Designing a minibinder against a Xenorhabdus phage protein

The target is a phage protein from Xenorhabdus, or possibly one domain of it. Its binding site combines a helical stretch with neighboring loops and offers both aromatic and acidic side chains.

Target sequence: MTVSLINKKNGEPSIELTNGNWFEILDIPGMERLIDTEHFCDSVEGNANTAQKMADLIANWAPLDKWGNGDPEFQERLKNRVVEFLRTCEGFYTY

Starting binder, 89 residues: HLEGIDLSGFSLRELLRLLREVIEELARRARNGNYDFRRIMELFRFGWRVYLAFKRRAARSASAELLREFAERTERFRNLMYFFDEVSQ

Predicted starting complex, target first:
């Protein structure tokens, strides 16, 4: 099962994350002030300003060793993709 | 029904027991190949609520013993989530 982050404006681009990947992002210190972390499996949304703040938290975050597929190069690429999505989206939602 | 359970009345020790029970049920399903993913996700959603309830309250009052138990169970819970992510593909 996965969680998709979707750009509100046109539905693309999107990022697909596993539940474990999304779980670690929601657990980043400070994320609870930006989005409702209690509903991580249901529906979360944010405007472009919220997404920018989330991108800042994620950019400065060191994932646990199993995040992504546990490969350091893949972890870096996936983290960069998530950060770029959040910094360029015009608001986002999950499903 | 797990989503209706009010966690505010549970002690820190009781929250750890709830988290352990969720983990053991998930581990049992992983061992047995019982991949009813609707039920598995209900267990993960509930376990996440228990995790947050403990984490939010423990910052103020938890003993070192409780924090060690919490860290151990957090790691098991996370590993089970990655396991079911893998087998759900």
């Amino acid at each position: 099962m996965t969680v998709s982050l979707i750009n509100k404006k046109n539905g693309e681009p999107s990022i697909e994350l596993t539940n474990g990947n999304w779980f670690e992002i929601l657990d980043i210190p400070g994320m609870e002030r930006l989005i409702d972390t209690e509903h991580f499996c249901d529906s979360v949304e944010g405007n472009a300003n919220t997404a920018q703040k989330m991108a800042d938290l994620i950019a400065n975050w060191a994932p646990l060793d199993k995040w992504g597929n546990g490969d350091p190069e893949f972890q870096e690429r996936l983290k960069n993709r998530v950060v770029e999505f959040l910094r360029t989206c015009e608001g986002f939602y999950t499903y | 029904h797990l989503e209706g359970i009010d966690l505010s009345g549970f002690s820190l020790r009781e929250l750890l027991r709830l988290l352990r029970e969720v983990i053991e049920e998930l581990a049992r399903r992983a061992r047995n190949g019982n991949y009813d993913f609707r039920r598995i996700m209900e267990l993960f959603r509930f376990g996440w609520r228990v995790y947050l309830a403990f984490k939010r309250r423990a910052a103020r009052s938890a003993s070192a013993e409780l924090l060690r138990e919490f860290a151990e169970r957090t790691e098991r819970f996370r590993n089970l989530m990655y396991f079911f992510d893998e087998v759900s593909q």

The binder meets the site with helices 2 and 3. Every mutation below is in the binder, and each variant is built on the running best and compared with it. All structures and outcomes come from computation, and none from experiment.

Binder L52 rests against target E38, while binder D85 hydrogen-bonds to target T18 and the backbone of N19 and G20. Is any binding penalty predicted from L52Q/D85E? Yes, there is a penalty. Q52 still meets E38, but E85 keeps only the hydrogen bond to N19. The longer acid may fit poorly, though either mutation could be responsible.

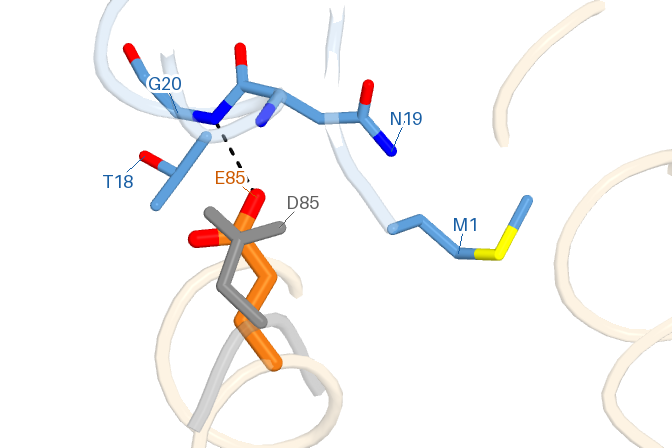
D85E beside target M1, T18, N19 and G20, with the old side chain gray, the new one orange and target residues blue. Only one of the repeated predictions is pictured each time, with dashes for its possible hydrogen bonds; the text follows the consensus of the predictions, so the two can differ.

Binder M81 lies against target N19, G20 and F23, and binder S88 bonds to the backbone of target M1. Is M81R/S88A expected to keep, gain or lose binding? It is likely to lose a great deal. The complex cannot be modelled reliably, so it is only a guess that a charge suits the surface by F23 poorly.

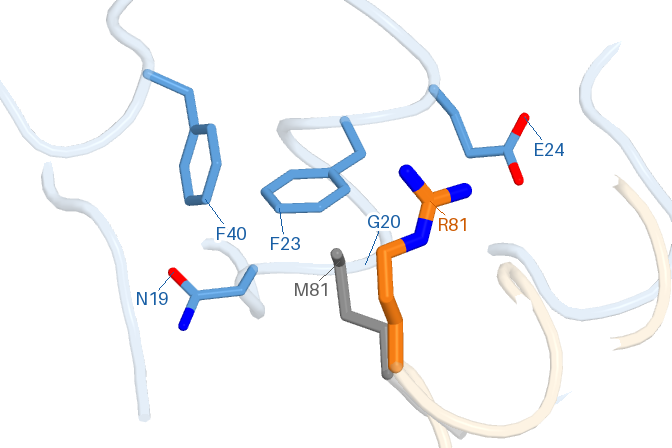
M81R with target N19, G20, F23, E24 and F40.

Binder L52 touches target E38, and binder N79 hydrogen-bonds to target K66. If L52I/N79D were adopted, would it be worth keeping? Yes, predicted binding improves, and this becomes the running best. I52 stays against E38, D79 forms a salt bridge with K66, and binder Y82 gains a bond to the target's G20 backbone. Pairing opposite charges plausibly helps, although the isoleucine may contribute too.

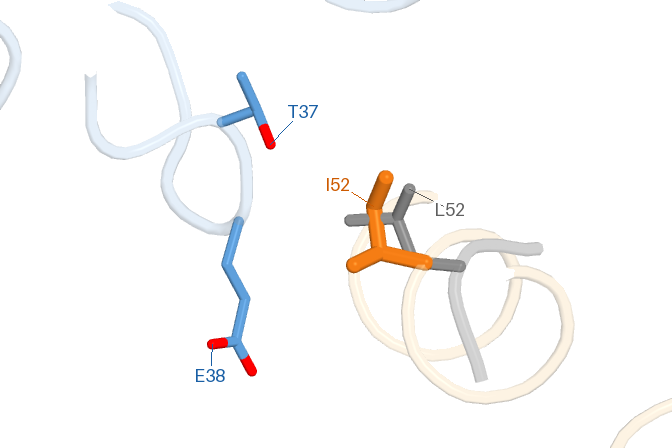
L52I with target T37 and E38.

Binder Y51 hydrogen-bonds to target D27, and D85 holds the target's T18 to G20 segment. Would the binder bind better or worse after Y51F/D85A? Much worse, the prediction says. F51 lies against target F23, and A85 merely rests on T18. Neither new side chain can hydrogen-bond, and fresh contacts elsewhere apparently do not compensate.

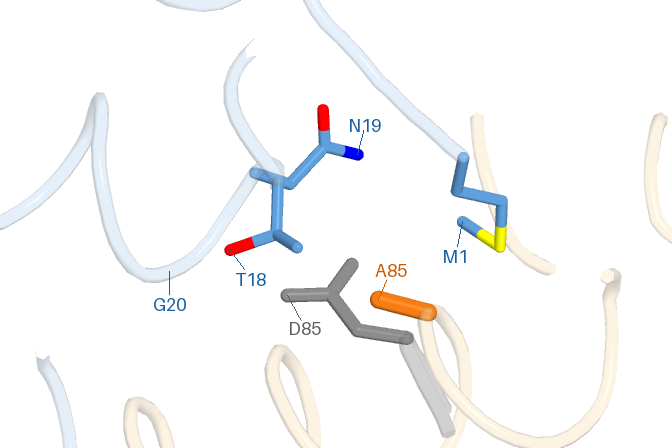
D85A with target M1, T18, N19 and G20.

Binder R45 now leans on target F40, while binder Y82 touches target G20 and K66 and bonds to E24 and the G20 backbone. How would predicted binding shift with R45W/Y82E? It would probably weaken sharply. No trustworthy arrangement emerges to explain this, but replacing a ring with an acid near E24 could both remove packing and add repulsion.

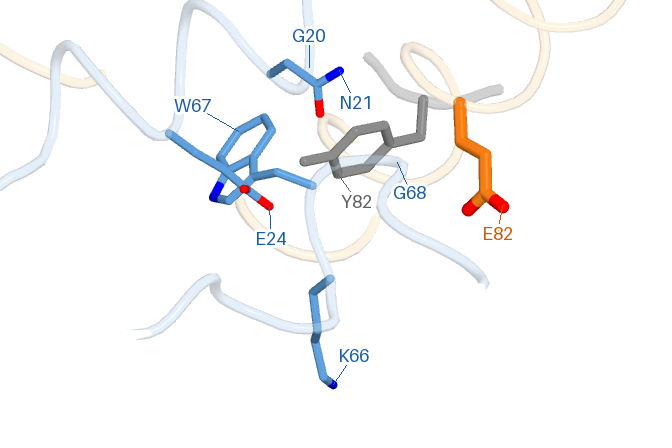
Y82E with target G20, N21, E24, K66, W67 and G68.

Binder Y51 bonds to target D27, and D85 to target T18, N19 and G20. Does Y51R/D85F carry any predicted penalty? Yes, a large one. R51 makes a salt bridge with D27, and F85 settles against N19 and F23 without any hydrogen bonds. The new charge pair and packing seem too little to replace the aspartate's network.

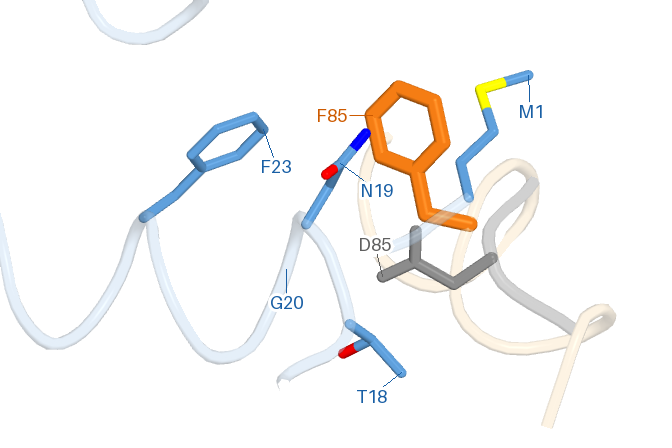
D85F with target M1, T18, N19, G20 and F23.

Binder M41 and R45 both contact target F40. Should we expect M41F/R45A to keep, gain or lose binding? It is likely to lose binding. Both new side chains touch target C41 instead. Giving up contact with the F40 ring may be the cost, though the two mutations cannot be separated.

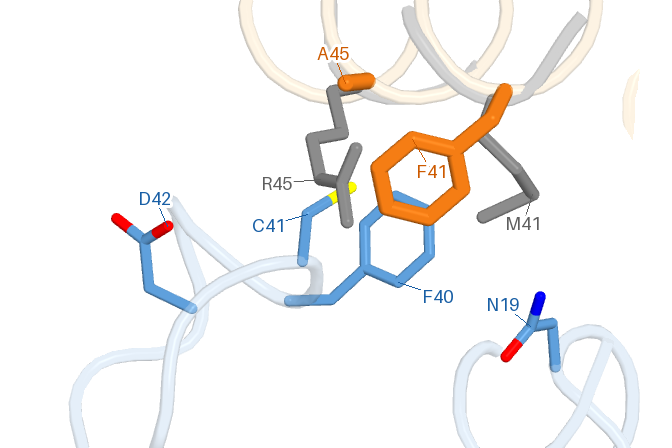
M41F/R45A with target N19, F40, C41 and D42.

Binder R56 forms a salt bridge with target E38, and M81 covers target G20 and F23. Would R56F/M81K be worth adopting? No, predicted binding declines steeply, and the binder's placement becomes uncertain. The variant removes a charge partner for E38 and puts a charge by F23, and either might be harmful.

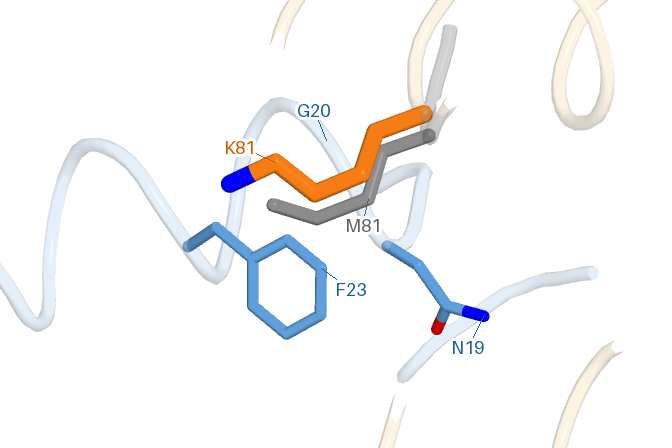
M81K with target N19, G20 and F23.

Binder I52 sits against target E38, and binder R78 stretches along target E24 and L64. Is binding predicted to be better or worse after I52M/R78V? Far worse. M52 only grazes T37 and E38, and V78 contacts F23 instead. Valine probably lacks the reach of arginine, as well as a positive charge to complement E24.

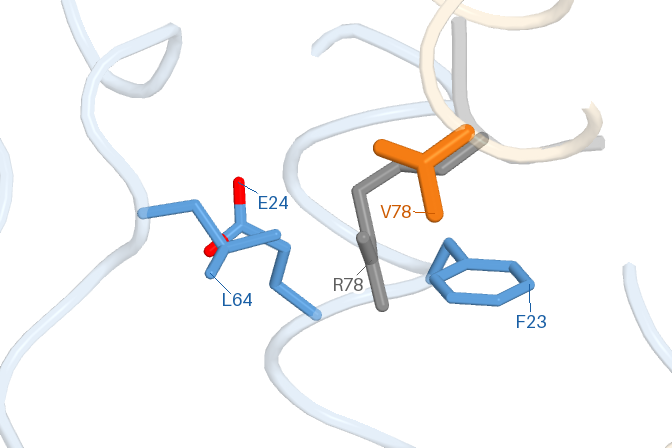
R78V with target F23, E24 and L64.

Binder R45 touches target F40, and D85 bonds to target T18, N19 and G20. How would binding shift if the binder took on R45K/D85E, which preserves both charges? It would likely weaken greatly. K45 contacts target C41, while E85 touches M1, T18 and N19 but bonds only to N19. Charge alone appears insufficient at one or both positions.

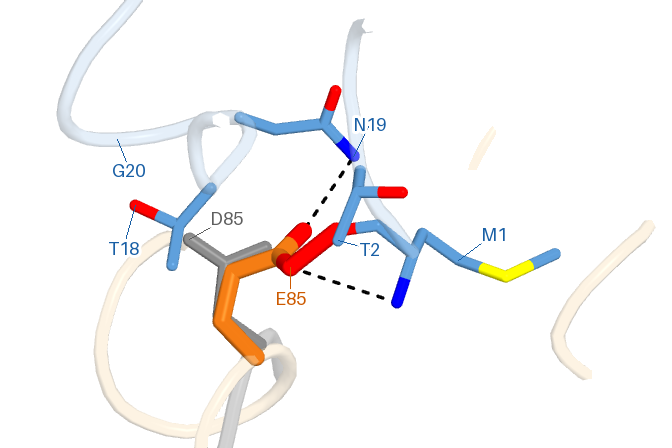
D85E with target M1, T2, T18, N19 and G20.

Binder R78 lies along target E24 and L64, and D85 grips the T18 to G20 segment. Any predicted penalty from R78Q/D85E? Yes, a heavy one. Q78 hardly reaches L64. E85 keeps both backbone bonds this time but again misses the bond to T18, so the loss may reflect that bond, the weakened contact at 78, or both.

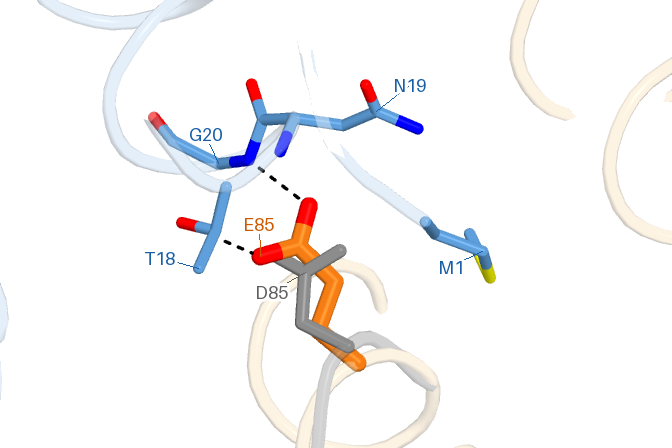
D85E near target M1, T18, N19 and G20.

Binder D79 pairs with target K66, and D85 bonds to target T18, N19 and G20. Is D79Q/D85S expected to keep, gain or lose binding? It is likely to lose much of it. Q79 finds no lasting partner, S85 only brushes its neighbors, and binder Y82 loses its bond to G20. Removing both acids seems to loosen helix 3.

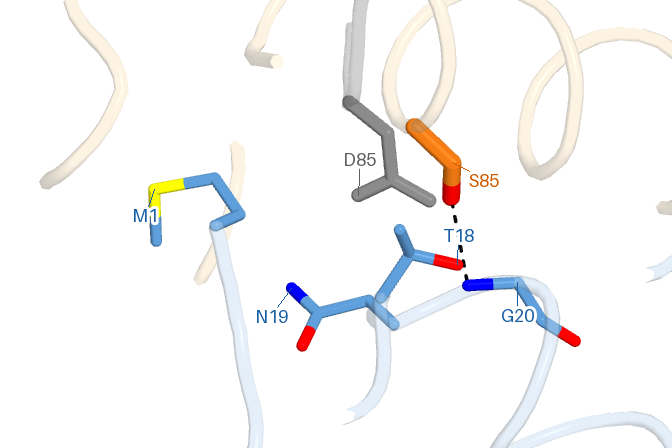
D85S with target M1, T18, N19 and G20.

Binder R78 contacts target E24 and L64, while D85 bonds to the T18 to G20 segment. If R78I/D85Y were adopted, would it be worth keeping? No, predicted binding falls a long way. There is no dependable model to inspect, although the result agrees with earlier replacements at both positions.

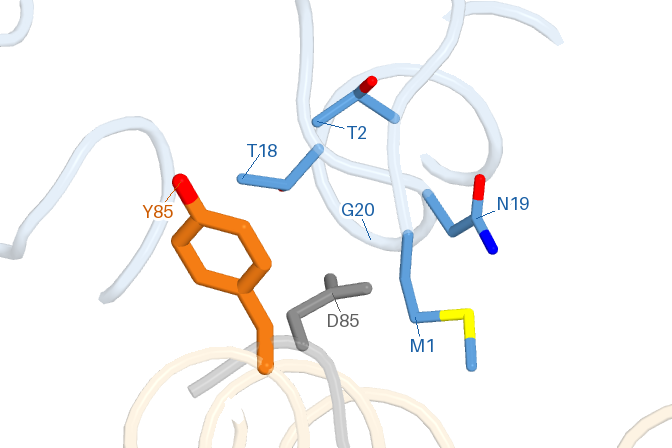
D85Y with target M1, T2, T18, N19 and G20.

Binder F44 has no consistent target contact, while binder W48 touches target F23 and L26 and bonds to the T37 backbone. Would the binder bind better or worse after F44Q/W48F? Better, by prediction, and both mutations join the running best. Q44 hydrogen-bonds to target N19, and F48 nestles among F23, L26, T37 and F40. The gain may come from the new bond, a better fit of the smaller ring, or both.

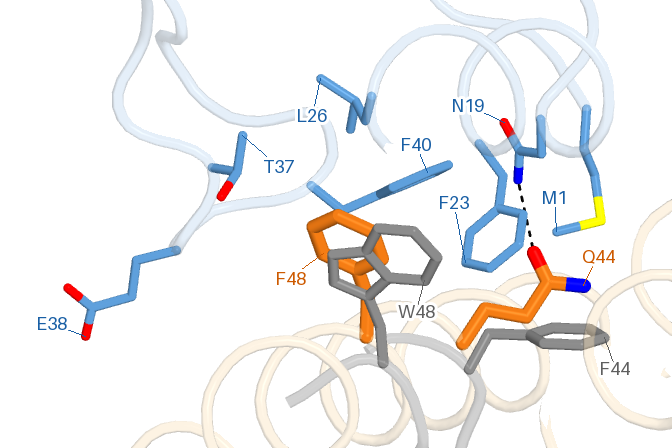
F44Q/W48F with target M1, N19, F23, L26, T37, E38 and F40.

Binder F48 occupies that largely hydrophobic patch, and Y51 now touches target F23 while bonding to D27. How would predicted binding shift with F48Y/Y51H? It would probably strengthen, making this the running best. Y48 retains F23, L26 and F40 and trades T37 for E38 and H39, while H51 preserves both of tyrosine's contacts. A ring with a polar tip may suit a patch with a polar rim, though H51 could share the credit.

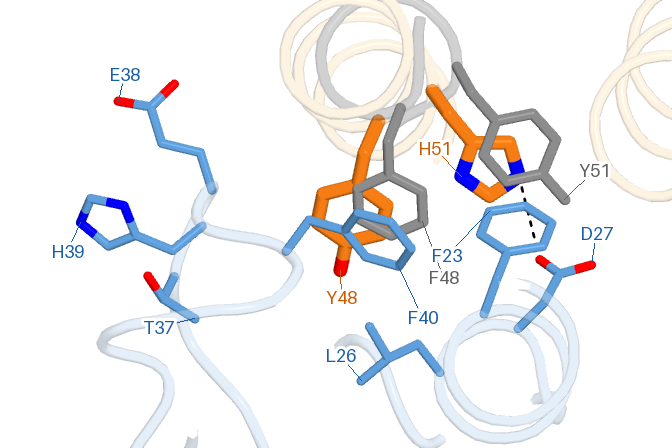
F48Y/Y51H with target F23, L26, D27, T37, E38, H39 and F40.

Binder R49 makes a salt bridge with target E38, and D85 still bonds to target T18, N19 and G20. Is any penalty expected from R49L/D85I? Yes, a severe one. The binder has no reliable position on the target, plausibly because neither hydrocarbon side chain can replace the polar interactions removed.

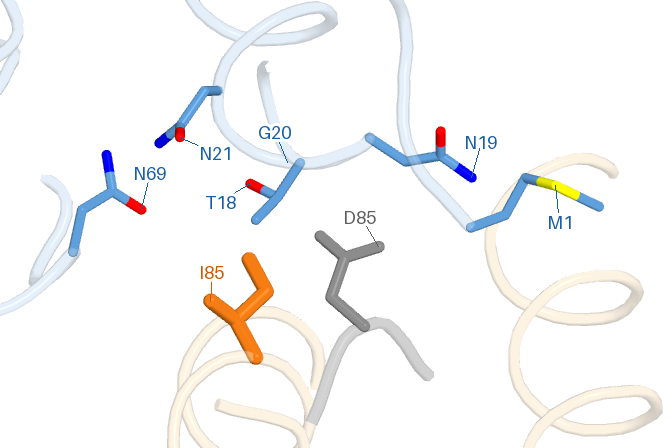
D85I with target M1, T18, N19, G20, N21 and N69.

Binder R45 now forms a salt bridge with target D42, while R56 forms one with target D36 and bonds to the I35 backbone. Is R45Y/R56I expected to keep, gain or lose binding? It is likely to lose binding. Y45 lies against target F40 and C41, and I56 scarcely meets E38. Added packing apparently cannot offset two lost charge pairs along this acidic loop.

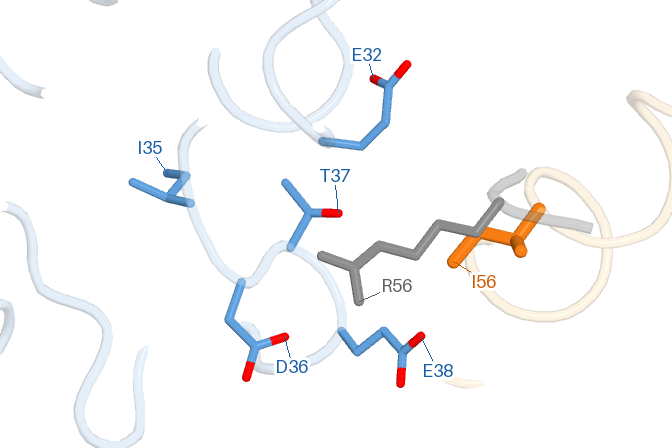
R56I with target E32, I35, D36, T37 and E38.

Binder M81 contacts target G20, F23 and F40, while binder F84 just skims target M1. Would M81H/F84H be worth adopting? No, predicted binding drops markedly. H81 touches N19, F23 and F40, H84 has no stable contact, and binder F37 and I40 lose touch with M1. As with arginine and lysine, a more polar side chain at 81 may suit this surface poorly, though F84H could also matter.

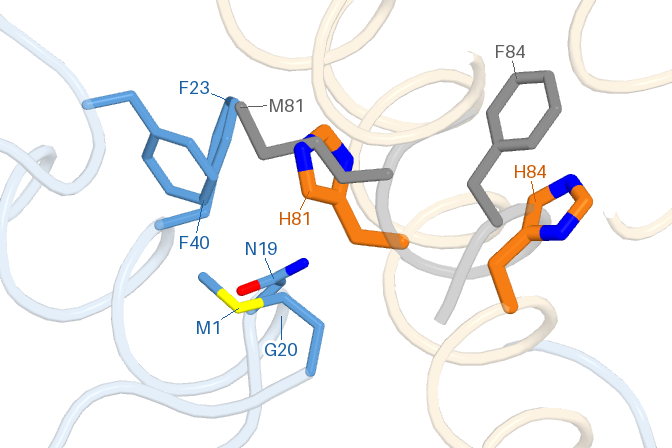
M81H/F84H with target M1, N19, G20, F23 and F40.

The best design overall carries F44Q/W48Y/Y51H/L52I/N79D. It has a confidently modelled interface and is predicted to bind far better than the start.

Final binder: HLEGIDLSGFSLRELLRLLREVIEELARRARNGNYDFRRIMELQRFGYRVHIAFKRRAARSASAELLREFAERTERFRDLMYFFDEVSQ

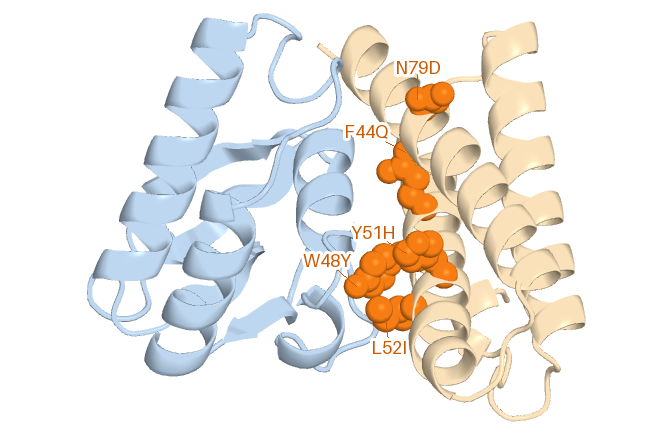
The final complex, with the target pale blue, the binder pale orange and side chains that differ from the start as orange spheres.

What does this target want? Since mutations came in pairs, each preference is an inference. The predictions favor a hydrophobic center: a single aromatic ring at binder position 48 against target F23, L26 and F40, with methionine at 81 alongside. Around it they favor hydrogen bonds, from binder Q44 to target N19, H51 to D27 and Y82 to E24. Aspartate at 85 has the strongest support, since every variant replacing it fares worse, even with glutamate.

Along the target's acidic rim, the predictions favor long positive side chains: binder R45 by target D42, R49 by E38, K55 by D27 and E32, R56 by D36, and R78 by E24. Binder I52 supplies packing against E38. The case for binder D79 is less certain, as its salt bridge with target K66 does not persist in the final model. The predictions argue against polar or charged residues at 81, an acid at 82, and trading the rim's arginines or the hydrogen bonds at 85 for hydrophobic contact.